The target was an M67 family peptidase from Deinococcus.

Target sequence: MRDNLWTHALRESPHECVGALGGTWQGQEGHVVTFYPFQNVSPTPETQYLAHPGHFLRALKAMRAEGLELAALYHSHPHGPGQPSLTDTRLAEYPVPYIIADLKSRLLHAYLLPTGERVRLIEAE

Starting minibinder sequence: NEEEREKLFEKILLTIIETIKELFENKIMEKEELIEIAKELIEFSENFPKAKEKAEKLLKILKA

Co-folded model of the target and the binder:
């Protein structure tokens, strides 16, 4: 799962990538099962992301058909940092983790936004 | 619980609707593609009346 996310982030660099993780929730722990890459349709994709709405909708349909839920949204920062930007924080609308793939450090970071709390996601098999 | 999960799901649908509107207003995507996505959204939102209503209004705007 992480390899697929990194492959997507590296392929789209220097543009930000965007996508969703589908999975299940056990209390406050998200168990990631599958990955859905989206096209970034932002007019400024080097520093911003905007998920293609058709791709996102079809991912949601696939999740429901398989009994899964939205576990996280992910996007990349091609030049870092691994922390959410002011724009990321301002535009976050879901109470789900946001994963930032920092291509400079090659680390994944997961946050609840807008608070910026760090969270842990567990990859399911 | 199930009720809160369904409210979250409807909020996700509402956000996609706003994304389509933004893409149309800023001329980022062609309206023909956005119309097809809006039609899919209406169909998918059958059990989510707030999202369905907003998607129907959006479709009207796109076709205007």
């Amino acid at each position: 799962m992480r390899d697929n996310l990194w492959t997507h982030a590296l392929r789209e660099s220097p543009h930000e990538c965007v996508g969703a993780l589908g999975g299940t929730w056990q209390g406050q722990e998200g168990h990631v099962v599958t990955f859905y890459p989206f096209q970034n349709v932002s007019p400024t994709p080097e520093t911003q992301y905007l998920a293609h709405p058709g791709h996102f909708l079809r991912a949601l349909k696939a999740m429901r058909a398989e009994g899964l839920e939205l576990a996280a949204l992910y996007h990349s920062h091609p030049h870092g940092p691994g922390q959410p930007s002011l724009t990321d924080t301002r535009l976050a609308e879901y109470p789900v983790p946001y994963i930032i793939a920092d291509l400079k450090s090659r680390l994944l970071h997961a946050y609840l936004l807008p608070t910026g709390e760090r969270v842990r996601l567990i990859e399911a098999e | 619980n199930e009720e809160e999960r369904e409210k979250l799901f409807e909020k996700i649908l509402l956000t996609i609707i706003e994304t389509i509107k933004e893409l149309f207003e800023n001329k980022i995507m062609e309206k023909e593609e956005l119309i097809e996505i809006a039609k899919e959204l209406i169909e998918f939102s059958e059990n989510f009346p707030k999202a369905k209503e907003k998607a129907e209004k959006l479709l009207k705007i796109l076709k205007a």

All structures and binding outcomes described here were computed, and none has been tested by experiment.

The first variant, L8A/F9A/I16S/L41I, was predicted to bind worse than the starting design. Three mutations shortened hydrophobic side chains on binder helix 1: A8 lost the target's P95, A9 kept L60 but lost R64, and S16 kept P53 but lost F56. On helix 2, I41 only grazed target L57. Reduced nonpolar packing was the likely cause, although no single mutation could be blamed.

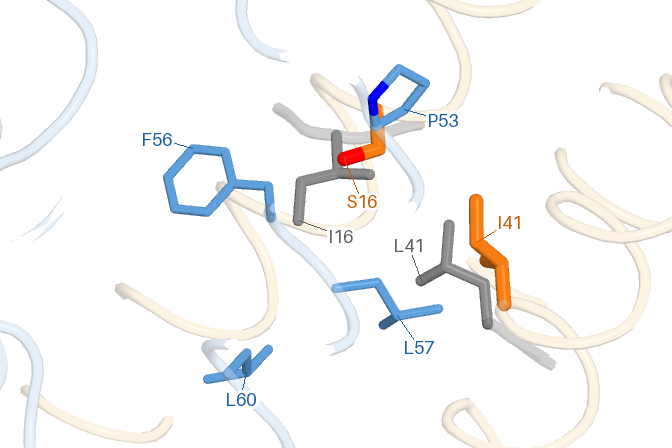
I16S and L41I near target P53, F56, L57 and L60, with old side chains in gray, new ones in orange and target residues in blue. Only one of the repeated predictions is pictured each time, with dashes for its possible hydrogen bonds; the text follows the consensus of the predictions, so the two can differ.

The T15R/E33N variant's predicted affinity was about the same as that of the starting design. On binder helix 1, R15 replaced threonine's hydrogen bond to target E93 with a salt bridge and still lay against Y94. On helix 2, N33 gave up the hydrogen bond to target H52. The changes may have offset each other, or both may have mattered little. Neither was kept.

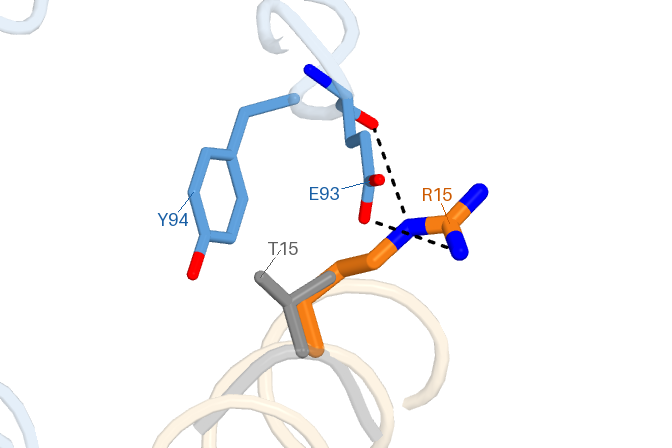
T15R beside target E93 and Y94.

For R5W/I12K/L23I/M29D, the prediction was a large loss of affinity. Binder I12 had nestled among target F56, L60, L70 and Y94. Lysine lost F56 and brought a charge into this hydrophobic patch, a cost that its backbone hydrogen bond with Y94 probably could not repay. However, the binder also lost target W25 and E69 at position 5, L50 at position 23 and H52 at position 29, so the damage may have been shared.

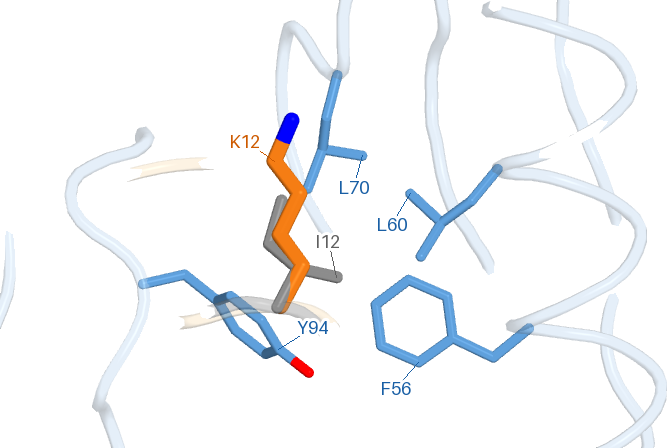
I12K among target F56, L60, L70 and Y94.

Compared with the best design so far, still the starting one, F9Y/K11R was expected to bind about equally well. Both helix 1 mutations were conservative. Binder Y9 kept an aromatic ring on target L60, though it lost R64, and R11 preserved the hydrogen bond to the backbone of target E93. Neither was carried forward.

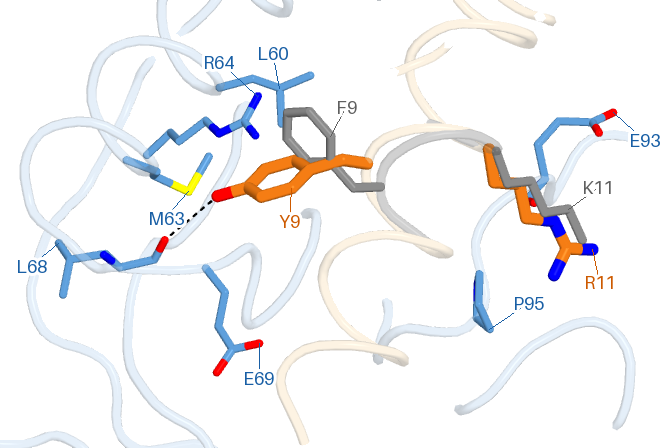
F9Y and K11R with target L60, M63, R64, L68, E69, E93 and P95.

The modeled affinity of L41H/K60A also appeared essentially unchanged, and the variant was set aside. Histidine at binder position 41 rested on target L57 as leucine had, suggesting that this site could accept a more polar side chain. Binder position 60, on helix 3, made no lasting contact with the target before or after.

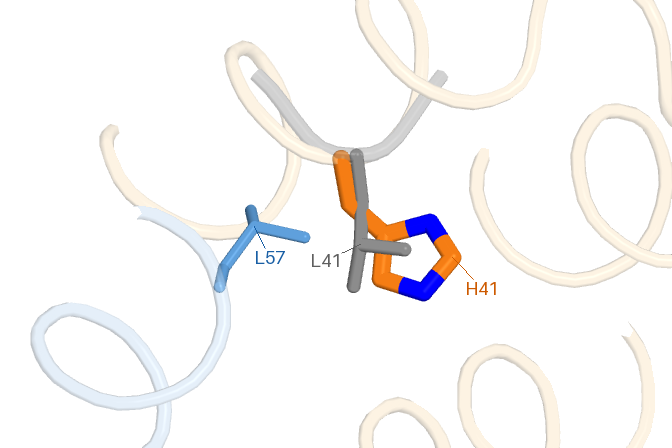
L41H beside target L57.

For E6D/K11R/I16A/I28V, the computed outcome was a steep drop in affinity. Binder D6, one methylene shorter than glutamate, lost the salt bridge to target R64. A16 lost target F56 and only brushed P53, while nearby binder I12 lost target L70. In the binder's loop, V28 no longer reached target P43. R11 again kept its hydrogen bond, making the three shortened side chains the likelier causes.

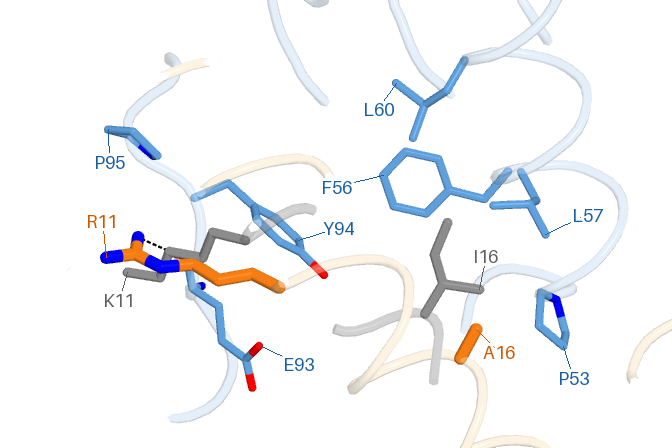
I16A and K11R with target P53, F56, L57, L60, E93, Y94 and P95.

E6D/I16A was predicted to bind far worse than the best design so far. This pair was thus sufficient for a large loss without K11R or I28V. Again the salt bridge to target R64 disappeared, as did packing from binder position 16 on target F56 and from position 12 on L70. Alanine probably left the hydrophobic patch underfilled, but its effect was not separated from that of E6D.

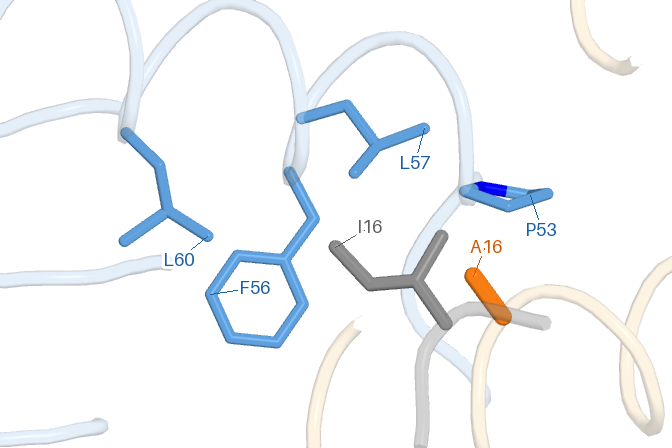
I16A near target P53, F56, L57 and L60.

The R5L/E6T/E33R/E40T variant's predicted affinity was lower than that of the best design so far. Binder positions 5, 6 and 40 gave up salt bridges to target E69, R64 and R58, respectively, and position 33 lost its hydrogen bond to H52. New packing between binder T40 and target L57 apparently could not replace these polar pairings.

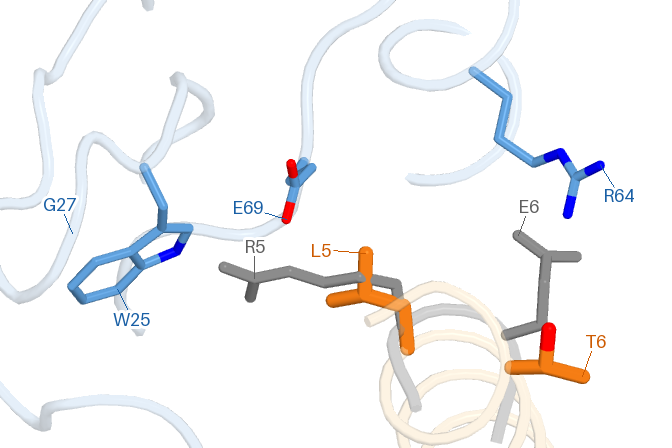
R5L and E6T near target W25, G27, R64 and E69.

For L8M/I28L/E33M/E40Q, the prediction was no appreciable change in affinity, so the starting design stayed. Binder M8 and L28 preserved nonpolar contacts with target P95 and P43. M33 and Q40 lost the hydrogen bond to target H52 and the salt bridge to R58, which suggested that these two helix 2 interactions were dispensable.

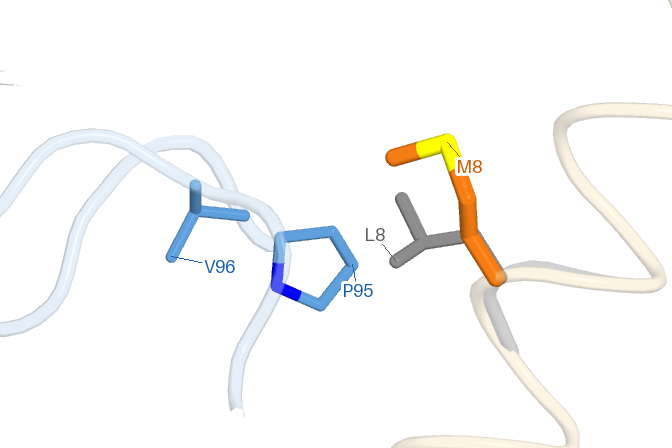
L8M beside target P95 and V96.

Against the best design so far, R5Y/F9D/E33Q/E40Y was computed to bind worse. Binder D9 formed a salt bridge with target R64, but binder E6 lost its own, and phenylalanine's packing on target L60 was gone. Y5 and Q33 had no stable partners. Although Y40 lay across target L57, R58 and K61, this gain seemingly did not make up for the other losses.

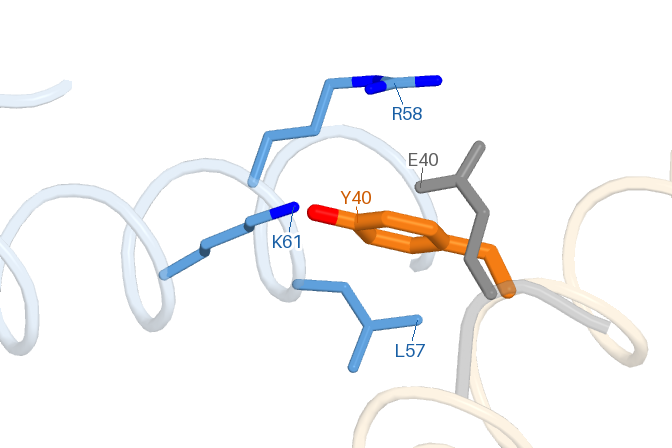
E40Y with target L57, R58 and K61.

The F9Y/F44G variant's modeled affinity was about level with that of the best design so far, and it was not adopted. Binder Y9 retained target L60 and R64. On helix 2, G44 lost all of phenylalanine's packing on target L57, L60, K61 and R64, and binder R5 also lost its salt bridge. The contacts did not explain why this cost so little.

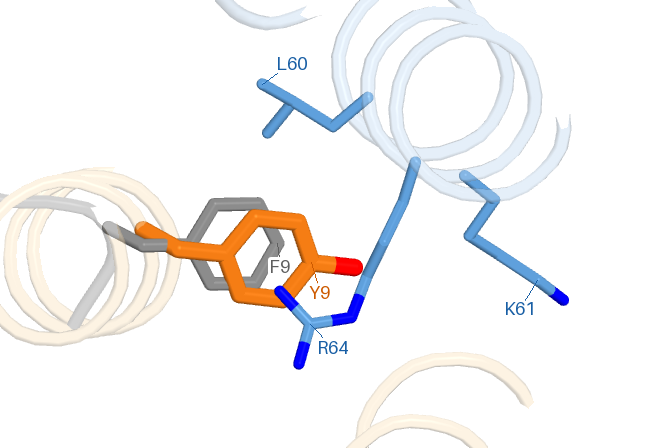
F9Y near target L60, K61 and R64.

For R5K/L23I, the predicted outcome was a gain of affinity. Near the start of binder helix 1, K5 kept the salt bridge to target E69 but left W25. Toward its other end, I23 held target L50 and P53 but released V41, which binder I28 picked up. Binder I16 lost target P53, and T19 loosened from L50. These shifts offered no clear reason for the gain. Both mutations were carried forward in the new best design so far.

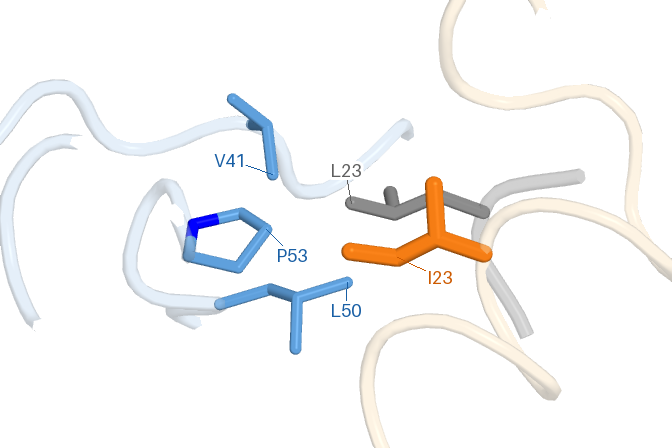
L23I among target V41, L50 and P53.

Relative to that design, K5N/E33T/I37F/E40I was expected to bind worse. Binder N5 made a hydrogen bond to target E69 in place of a salt bridge, T33 lost H52, and I40 exchanged its salt bridge with R58 for packing on L57. The larger F37 reached target H52, but binder M29 lost V41 and P53, and F9 lost L60. Weaker charge pairing and disturbed packing may both have contributed.

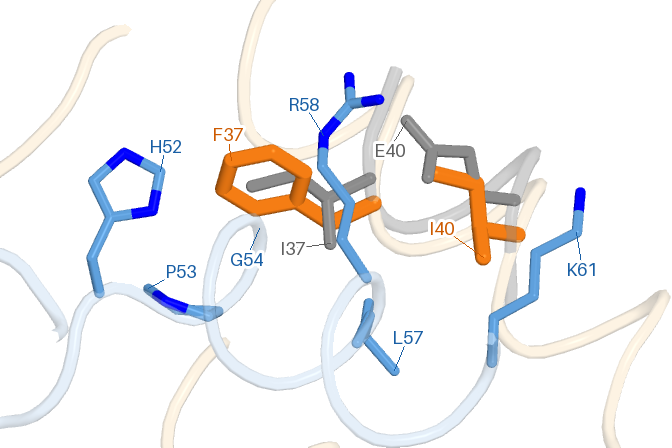
I37F and E40I with target H52, P53, G54, L57, R58 and K61.

The N1G/L8M/T15I/T19K variant's predicted affinity was higher than that of the best design so far. Binder I15 covered target E93 as well as Y94, and one helical turn away, K19 formed a salt bridge with E93, whereas threonine had merely skimmed L50. M8 stayed on target P95, and position 1 remained out of contact. Elsewhere, binder F48 gained target R64, while K5 lost its salt bridge, F44 lost L60, and E22 came near the like-charged E93. Nonpolar packing beside a complementary charge plausibly explained the gain, though no mutation was tested alone. All four were kept.

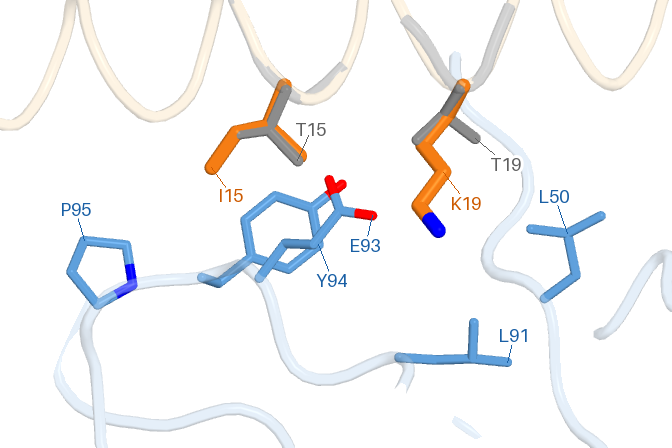
T15I and T19K with target L50, L91, E93, Y94 and P95.

For K11R/L41H, made on this updated design, the prediction was essentially no change in affinity. Binder R11 gained a contact with target P95, H41 remained on L57, and K5 recovered its salt bridge, while I12 exchanged target F56 for P95. Both mutations had been tolerated earlier, and again neither was retained.

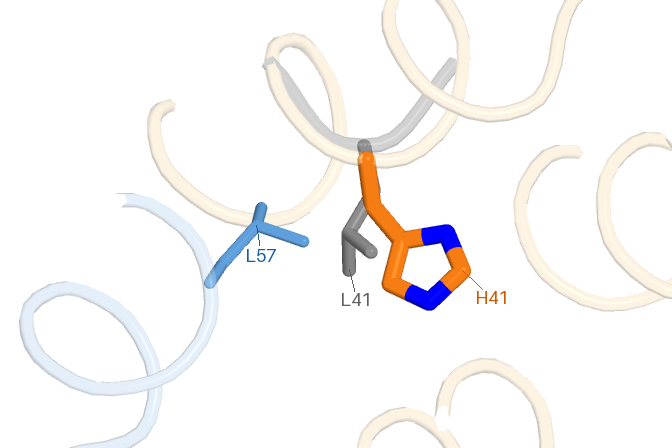
L41H next to target L57.

I15Q/I16K/M29V/I37Y was predicted to bind far worse than the best design so far. Binder K16 touched target P53, F56 and L57 and hydrogen-bonded to the P53 backbone, but placing its charge on this nonpolar surface was probably costly. Q15 kept isoleucine's partners, V29 lost target V41 and H52, and Y37 added H52 and L57. Binder F9, I12 and I20 also lost target L60, F56 and P53, respectively. Extra contacts at a mutated site were thus a poor guide to the outcome.

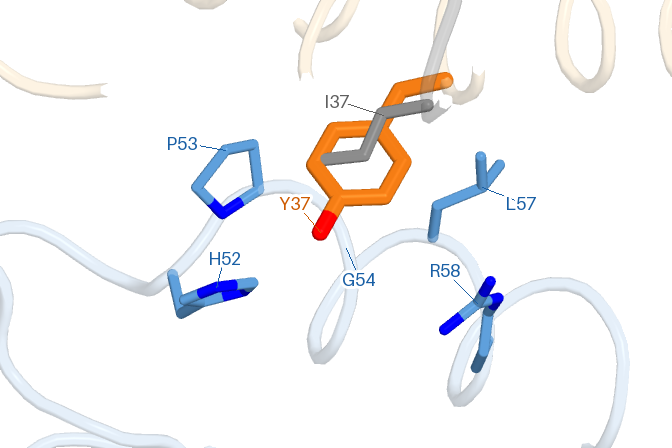
I37Y with target H52, P53, G54, L57 and R58.

The best design overall carried N1G/R5K/L8M/T15I/T19K/L23I. It was predicted to bind better than the starting design, and its interface was modeled with confidence.

Final sequence: GEEEKEKMFEKILLIIIEKIKEIFENKIMEKEELIEIAKELIEFSENFPKAKEKAEKLLKILKA

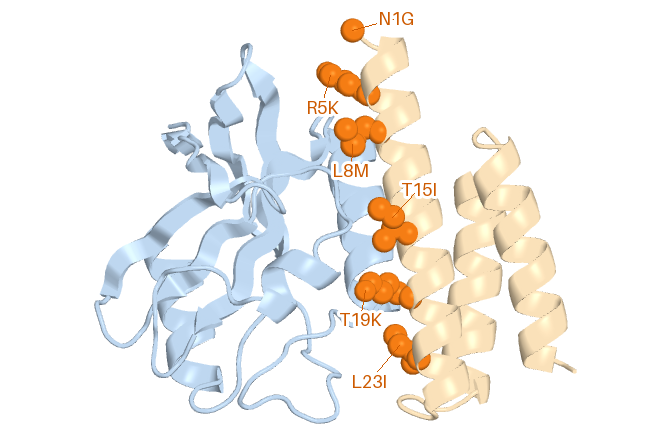
The final complex, with the target in pale blue, the binder in pale orange and side chains that differ from the start as orange spheres.

For this target, the predictions favored a hydrophobic face on binder helix 1, with I12 and I16 against the target patch formed by F56, L60, L70 and Y94, and an aromatic residue at position 9 on L60. Every variant that made position 12 or 16 small or charged fared worse, although each carried other mutations too. The favored combinations placed binder I15 and K19 at target E93 and Y94, and paired I23 on target L50 and P53 with K5 near E69.

The predictions also favored keeping a positive residue at binder position 5 and a glutamate at position 6, long enough to reach target R64. Helix 2 was more forgiving, with changes tolerated at positions 33, 40, 41 and 44. The changes to avoid were shrinking the central hydrophobic side chains, placing charges among them, and removing several salt bridges at once.